Mutating a nanobody against a CBS domain-containing protein

The target is a CBS domain-containing protein: MLLVRHIMKKNVLVLTEDATVKDTLDLMLENYAGSVVIVDKETGRKPIGIVTERDILSKIVNLRKPLETPIKEIMSSPVITISPDEPVEKAAELMTEKKIKKLPVVENGELVGIITLTDIVASGVKLEEAVLRELARWFPIRKRQLMGG

The starting nanobody is: QVQLVESGGGLVQTGDSLRLSCAASGRTVSIVAMGWFRQAPGKERELVAAIYWGDGRTYYADFAKGRFTISRDNAKNMLYLRMSSLKPEDTAVYYCAARQFFSTDFDPSNFQYWGQGTQVTVSS

Structure prediction before any mutation:
């Protein structure tokens, strides 16, 4: 059985909760990334949220808010996470249920990785037909995989 | 877009102490961890010590435990390595490194920014 720990990325792009939208955009651009995991400022190892390019576009740019806005104000919170010991199929089911493409992977309350829809597709795991149908409906997998991020 | 500049290297005698410094500038708000690495001629770059920038948790290579101390000054964006009881086998170029990605290991490939290095030579 293929587990989340077998396909997750171990390097995770993060910022602390008191970072700004400007900091987040700069980090995304430097790393060609579409999202950043937000961690607590006390340890820097506990995920508390996630911010995507779409979040910034919809919550800052469209509303004409300043780039100095703290990222905590727009991040998705509480963050939805998964254990590295869960089957990859469970990650896919959770992504479908919550309509998200990325899950921080948490062990003992601390960040250990990140799993993406792209990782699951690339793994070749067989998913339930209903899950595949929902993923294709919400996420054009082929296009997004080729664009990276 | 983080620049790192090391200083404090040089020629010392066996048993001496030396303090290395590293100044970080640029987009430092995104630094997750920093570390010291070393590379002797003909060898691969290896971890000496690392520190998480947030809470200051430290990690040391086995050869460094008890002899070397990593520390940071967040207000000045400075990283330090105090090396004591130096031995000829500590002779190497020492590099300051920083990373923007969270990771649970300290392999050199996980660090995005590197200084140019400072030579430490320990004579018999």
């Amino acid at each position: 059985m293929l587990l989340v720990r077998h396909i997750m990325k171990k390097n995770v792009l993060v910022l602390t909760e008191d970072a700004t939208v400007k900091d987040t955009l700069d980090l995304m651009l430097e790393n060609y990334a579409g999202s950043v995991v937000i961690v607590d400022k006390e340890t820097g190892r506990k995920p508390i949220g996630i911010v995507t390019e779409r979040d910034i576009l919809s919550k800052i740019v469209n509303l004409r808010k300043p780039l100095e806005t703290p990222i905590k104000e727009i991040m998705s919170s509480p963050v939805i996470t998964i254990s590295p010991d869960e089957p990859v199929e469970k990650a896919a089911e959770l992504m479908t249920e919550k309509k998200i493409k990325k899950l921080p992977v948490v062990e003992n309350g601390e960040l250990v990785g990140i799993i993406t829809l792209t990782d699951i597709v690339a793994s070749g795991v067989k998913l339930e037909e209903a899950v595949l149908r929902e993923l294709a409906r919400w996420f054009p997998i082929r296009k997004r995989q080729l664009m990276g991020g | 877009q983080v620049q790192l500049v090391e200083s404090g290297g040089g020629l010392v005698q066996t048993g001496d102490s030396l303090r290395l410094s590293c100044a970080a500038s640029g987009r430092t708000v995104s630094i997750v961890a920093m570390g010291w690495f070393r590379q002797a001629p003909g060898k691969e770059r290896e971890l000496v010590a690392a520190i998480y920038w947030g809470d200051g948790r430290t990690y040391y290579a086995d050869f460094a435990k008890g002899r070397f101390t990593i520390s940071r000054d967040n207000a000045k964006n400075m990283l330090y390595l105090r090396m004591s009881s130096l031995k000829p086998e500590d002779t190497a170029v020492y590099y300051c490194a920083a990373r923007q990605f969270f990771s649970t290991d300290f392999d050199p490939s996980n660090f995005q920014y590197w200084g140019q290095g400072t030579q430490v030579t320990v004579s018999s």

Numbering runs sequentially along each chain, with no antibody scheme. All structures and binding effects here are computed, and none has been measured.

The nanobody's CDR1 faces the target helix bearing D23, D26 and E30, while CDR2 meets the target loop around T43 and R45. CDR3 lies along target N11 to V14 and reaches N31 and L111. Mutations are always in the nanobody, and each variant is compared with the parent sequence, the best design so far.

What happens with S30I and S103E?

Result: The pair is predicted to be damaging. In CDR1, I30 rests against target L15 and L27, which serine only grazed. In CDR3, E103 reaches target K10 and hydrogen-bonds to the N11 backbone. However, nanobody T104 loses target V112 and nanobody N110 loses target N11, possibly outweighing those gains.

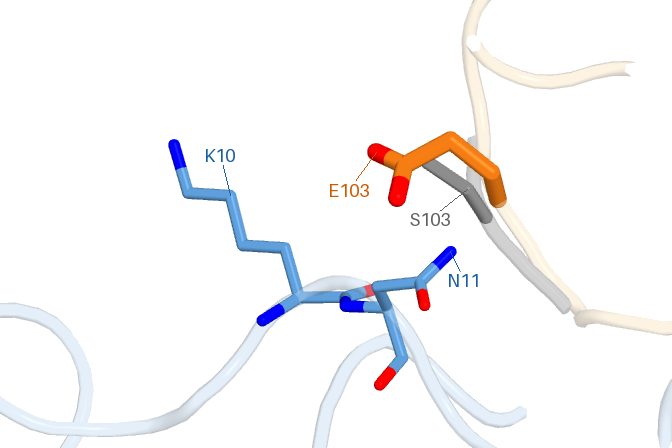
S103E beside target K10 and N11, with the old side chain gray, the new one orange and target residues blue. Only one of the repeated predictions is pictured each time, with dashes for its possible hydrogen bonds; the text follows the consensus of the predictions, so the two can differ.

How do R27M and F102R fare?

Result: This variant is predicted to be severely damaging. R27 formed salt bridges with target D26 and E30, and F102 lay against target V14, R45 and L111. The new complex cannot be modelled reliably, so lost charge pairing and lost hydrophobic contact are only possible explanations.

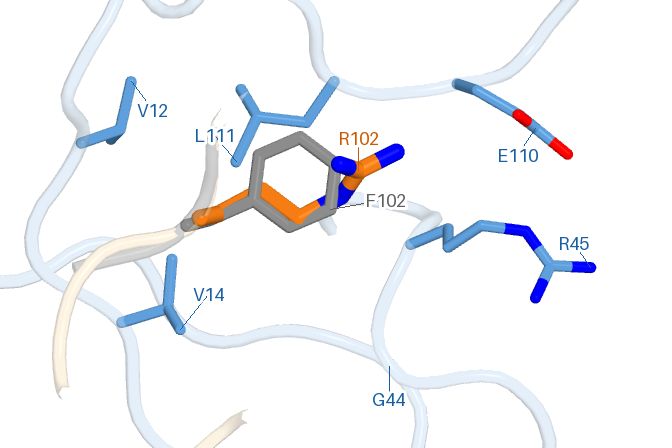
F102R with target V12, V14, R45 and L111.

What about R57L with F101P?

Result: These mutations are predicted to be tolerated, leaving the parent sequence in place. Leucine in CDR2 gives up a salt bridge to target E110 but removes a positive charge beside target R45, perhaps an even trade. P101 keeps target N11 and L13 while losing V12 and N31.

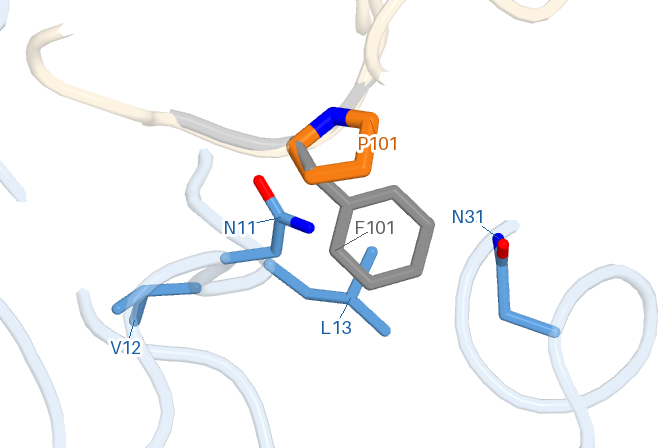
F101P with target N11, V12, L13 and N31.

What follows from V29I and F102L?

Result: The combination is predicted to be advantageous and becomes the parent sequence. The larger I29 touches target A19 as well as D23. L102 preserves phenylalanine's contacts with target V14, R45 and L111 and its backbone hydrogen bond to V12, so an aromatic ring appears unnecessary. Either mutation could supply the gain.

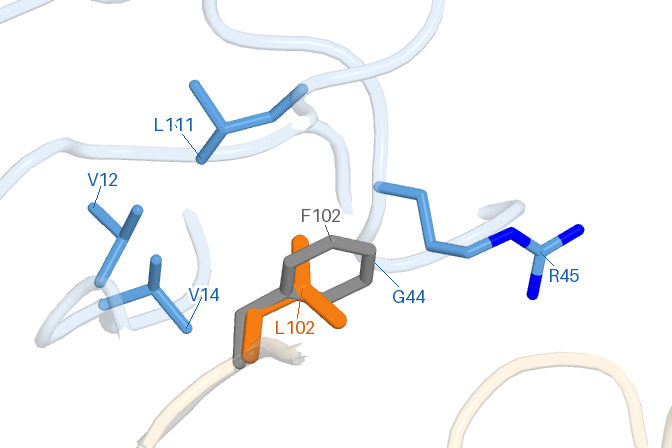
F102L with target V12, V14, R45 and L111.

How does L102S behave alongside Y113N?

Result: Together they are predicted to be damaging. Serine keeps the backbone bond and target V14 but no longer reaches R45 or L111. At the end of CDR3, asparagine loses tyrosine's hydrogen bond to target E30. Both replacements may be too short.

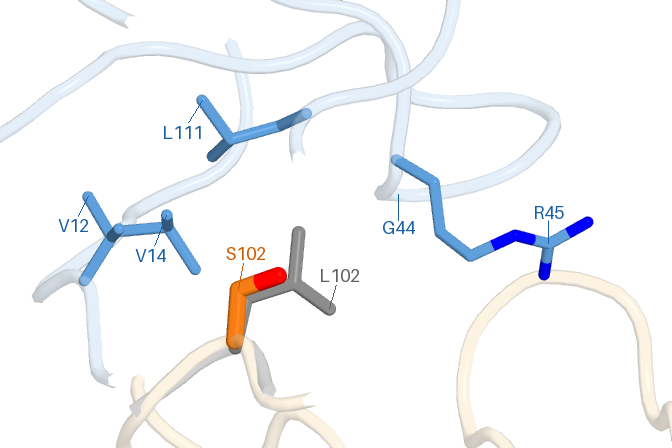
L102S with target V12, V14, R45 and L111.

What do R27V and D55N do?

Result: They are predicted to be strongly damaging. Valine loses the salt bridges to target D26 and E30, and asparagine loses the one to target R45. Nanobody R57 also parts from target E110. Removing complementary charges from both CDR1 and CDR2 is a likely cause.

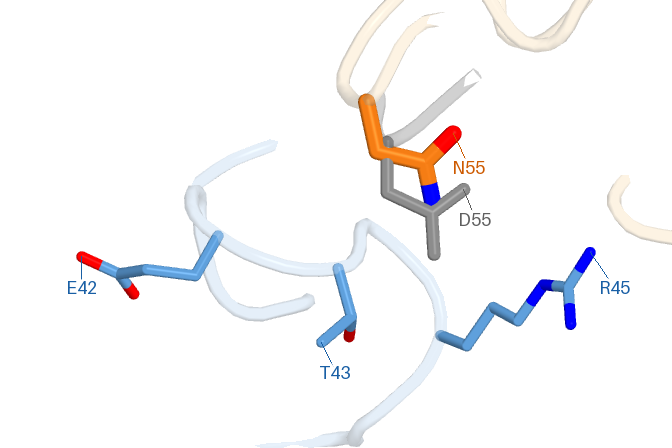
D55N with target E42, T43 and R45.

And Y52V with L102N?

Result: This variant is predicted to be highly damaging. Y52 and L102 both leaned against target R45, whereas V52 scarcely reaches it and N102 loses it. A new hydrogen bond from N102 to the target L111 backbone apparently cannot compensate.

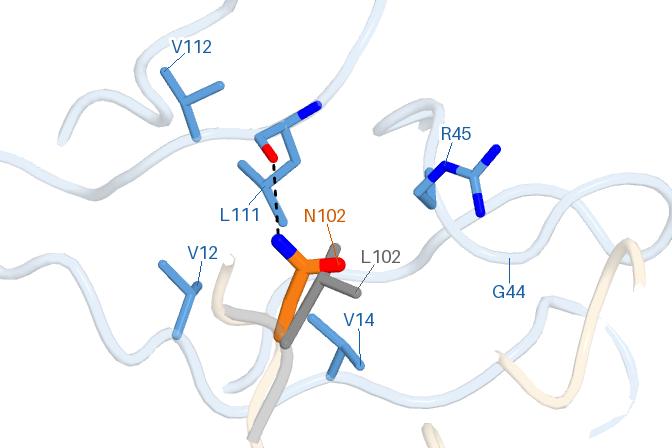
L102N with target V14, R45 and L111.

What is the effect of D55E and R57I?

Result: These CDR2 mutations are predicted to be damaging. E55 retains target T43 and the R45 salt bridge, adding a backbone hydrogen bond to E42. I57 loses target E110, but so did leucine in a tolerated variant, so the contacts leave the decline unexplained.

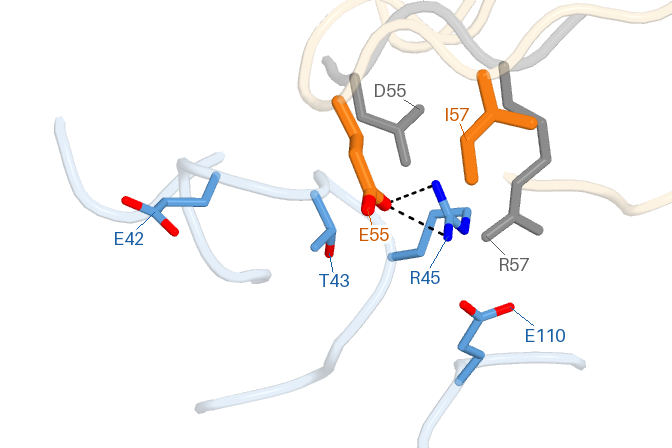
D55E and R57I with target E42, T43, R45 and E110.

How do S103N and N110L compare?

Result: They are predicted to be advantageous, and both are carried forward. N103 keeps serine's hydrogen bond to target N11 and extends to K10. L110 gives up its own bond to N11, while nanobody Q112 gains one to target N31. The benefit may lie in this rearranged polar network.

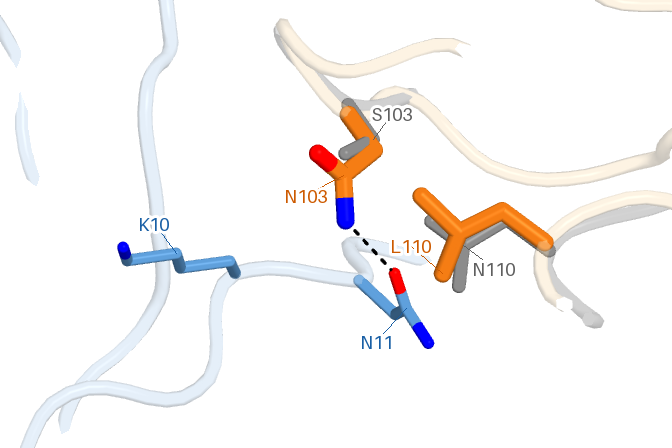
S103N and N110L with target K10 and N11.

What comes of I29L and L102R?

Result: The pair is predicted to be very damaging. L29 loses target A19 and only brushes D23. R102 gains a salt bridge to target E110 and a hydrogen bond to the L111 backbone, but puts positive charge beside target R45 in place of a hydrophobic side chain, probably a poor exchange.

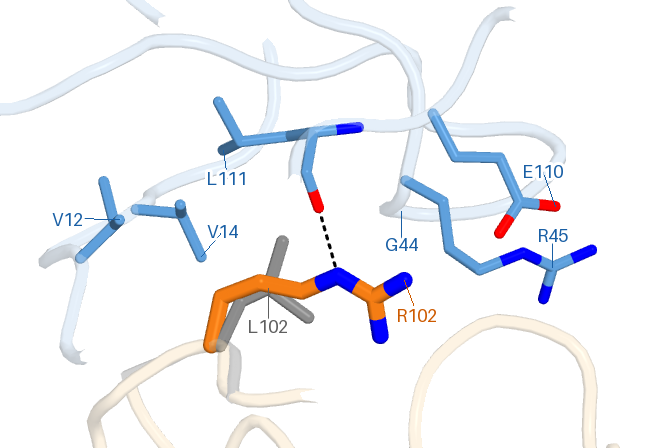
L102R with target V14, R45, E110 and L111.

What if I29M accompanies Y113N?

Result: The variant is predicted to be damaging. Methionine keeps target D23 but loses A19, and N113 again lacks the bond to target E30. Nanobody Q1 picks up E30, while Q112 releases target N31. Both variants containing Y113N fall behind, suggesting that tyrosine is useful.

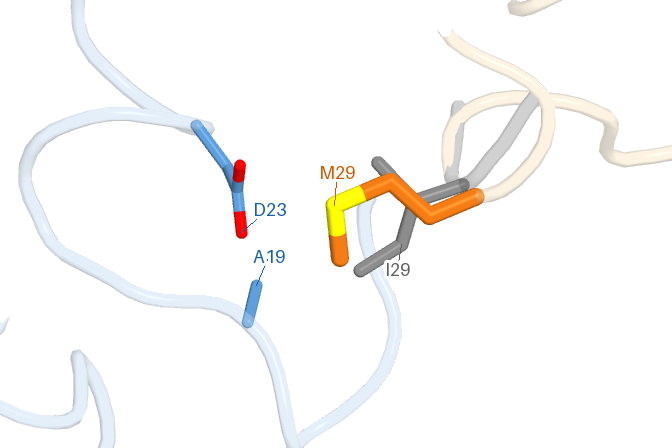
I29M with target A19 and D23.

Where do G54S and R57K lead?

Result: This CDR2 pair is predicted to be advantageous and joins the parent sequence. Serine settles against target T43, which glycine hardly reached. Lysine remains near the like-charged target R45 but loses direct contact with it and the E110 salt bridge. That bridge seems dispensable, although neither mutation's contribution is isolated.

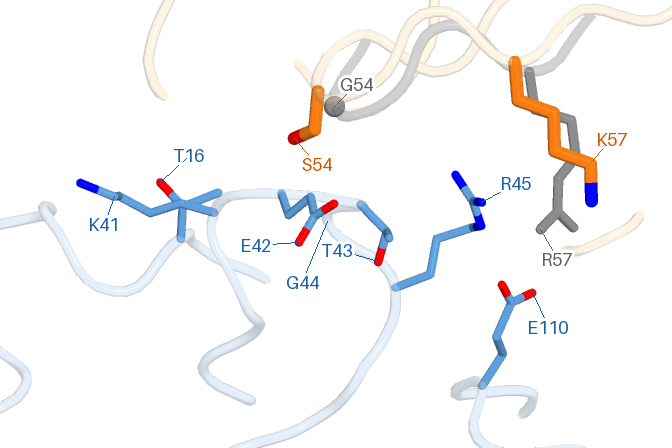
G54S and R57K with target T43, R45 and E110.

How about Q100S and N103V?

Result: These CDR3 mutations are predicted to be damaging. Q100 touched target L27 and hydrogen-bonded to E30 and N31; serine trades all this for a backbone bond to V14. V103 touches target K10 and N11, but its side chain cannot hydrogen-bond. Either loss could matter.

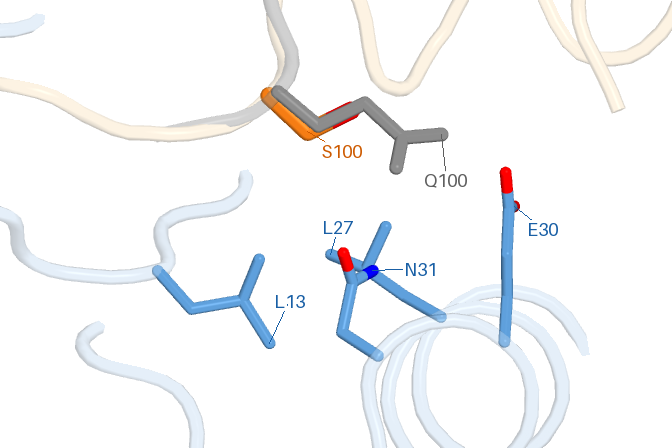
Q100S with target L13, L27, E30 and N31.

What changes with S54N and Q100H?

Result: The combination is predicted to be tolerated and is not carried forward. H100 keeps target L27 without glutamine's hydrogen bonds. N54 keeps target T43, adds G44 and bonds to the K41 backbone, perhaps balancing that loss.

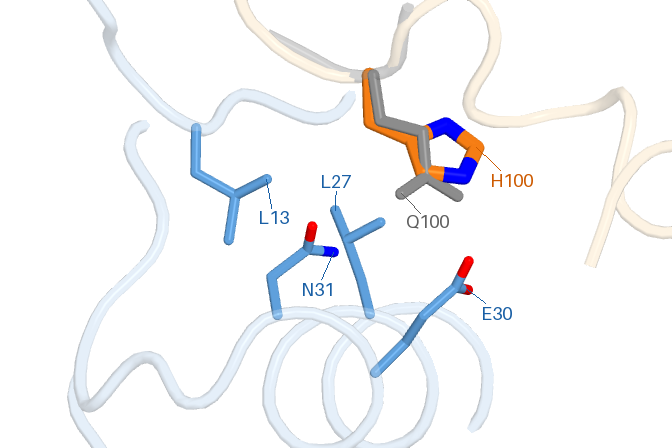
Q100H with target L13, L27, E30 and N31.

What do Q100Y and F101S bring?

Result: This variant is predicted to be damaging. Like histidine, Y100 retains target L27 without the hydrogen bonds. S101 bonds to target N11 but abandons L13, and nanobody Q112 loses target N31. Reduced hydrophobic contact at L13 may contribute, since the tolerated proline preserved it.

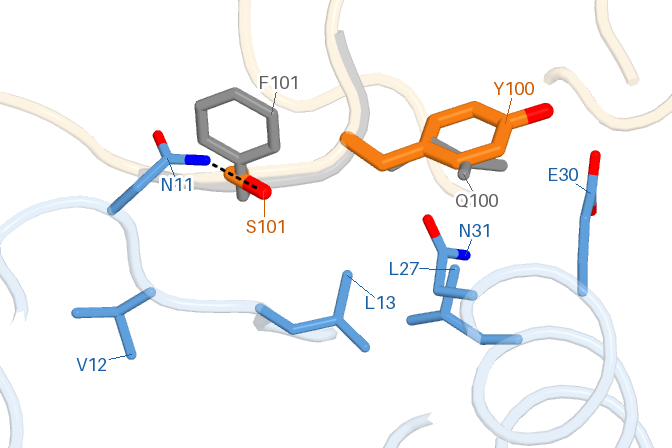
Q100Y and F101S with target N11, L13, L27 and N31.

How does F101I fare with N103V?

Result: The pair is predicted to be severely damaging. I101 touches target N11 and V12 but misses L13, so hydrophobicity alone seems insufficient. V103 loses the N11 hydrogen bond and sits only loosely by target K10. Nanobody V32 and Q112 also lose target V14 and N31, respectively.

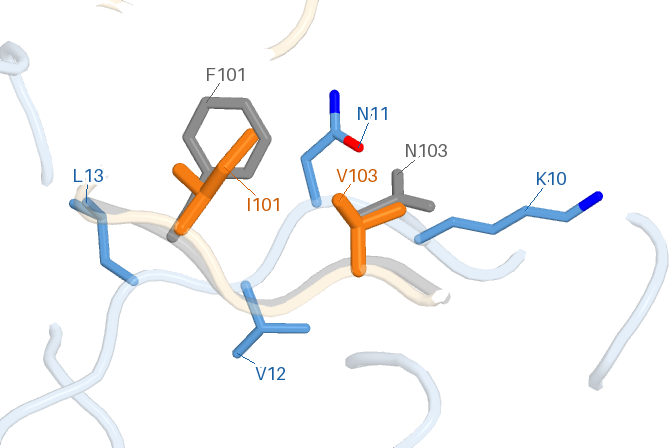
F101I and N103V with target K10, N11, V12 and L13.

The best design overall carries V29I, G54S, R57K, F102L, S103N and N110L. Its interface is modelled with confidence, and it is predicted to bind far better than the starting nanobody.

Its sequence is: QVQLVESGGGLVQTGDSLRLSCAASGRTISIVAMGWFRQAPGKERELVAAIYWSDGKTYYADFAKGRFTISRDNAKNMLYLRMSSLKPEDTAVYYCAARQFLNTDFDPSLFQYWGQGTQVTVSS

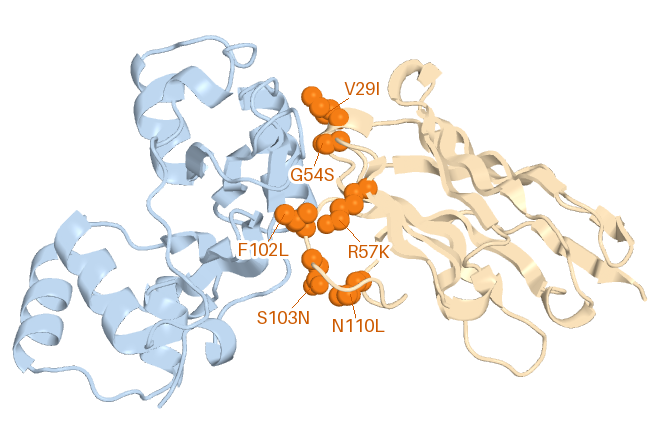
The final complex, with the target pale blue, the nanobody pale orange and side chains that differ from the start as orange spheres.

What does this target want from a binder? Because mutations come in pairs, individual preferences are inferred. In CDR3, the predictions favor leucine at 102 against target V14, R45 and L111, a residue at 101 that reaches target L13, and asparagine at 103 bonding to target N11. They also favor keeping position 100 against target L27 and Y113 bonded to target E30.

In the other loops, the predictions favor positive R27 by target D26, isoleucine at 29 by target D23, aromatic Y52 and acidic D55 against target R45, and a small polar residue at 54, accompanied by K57, beside target T43. They disfavor polar or positive side chains at 102, valine at 103, asparagine at 113 and removing the charge at 27 or 55.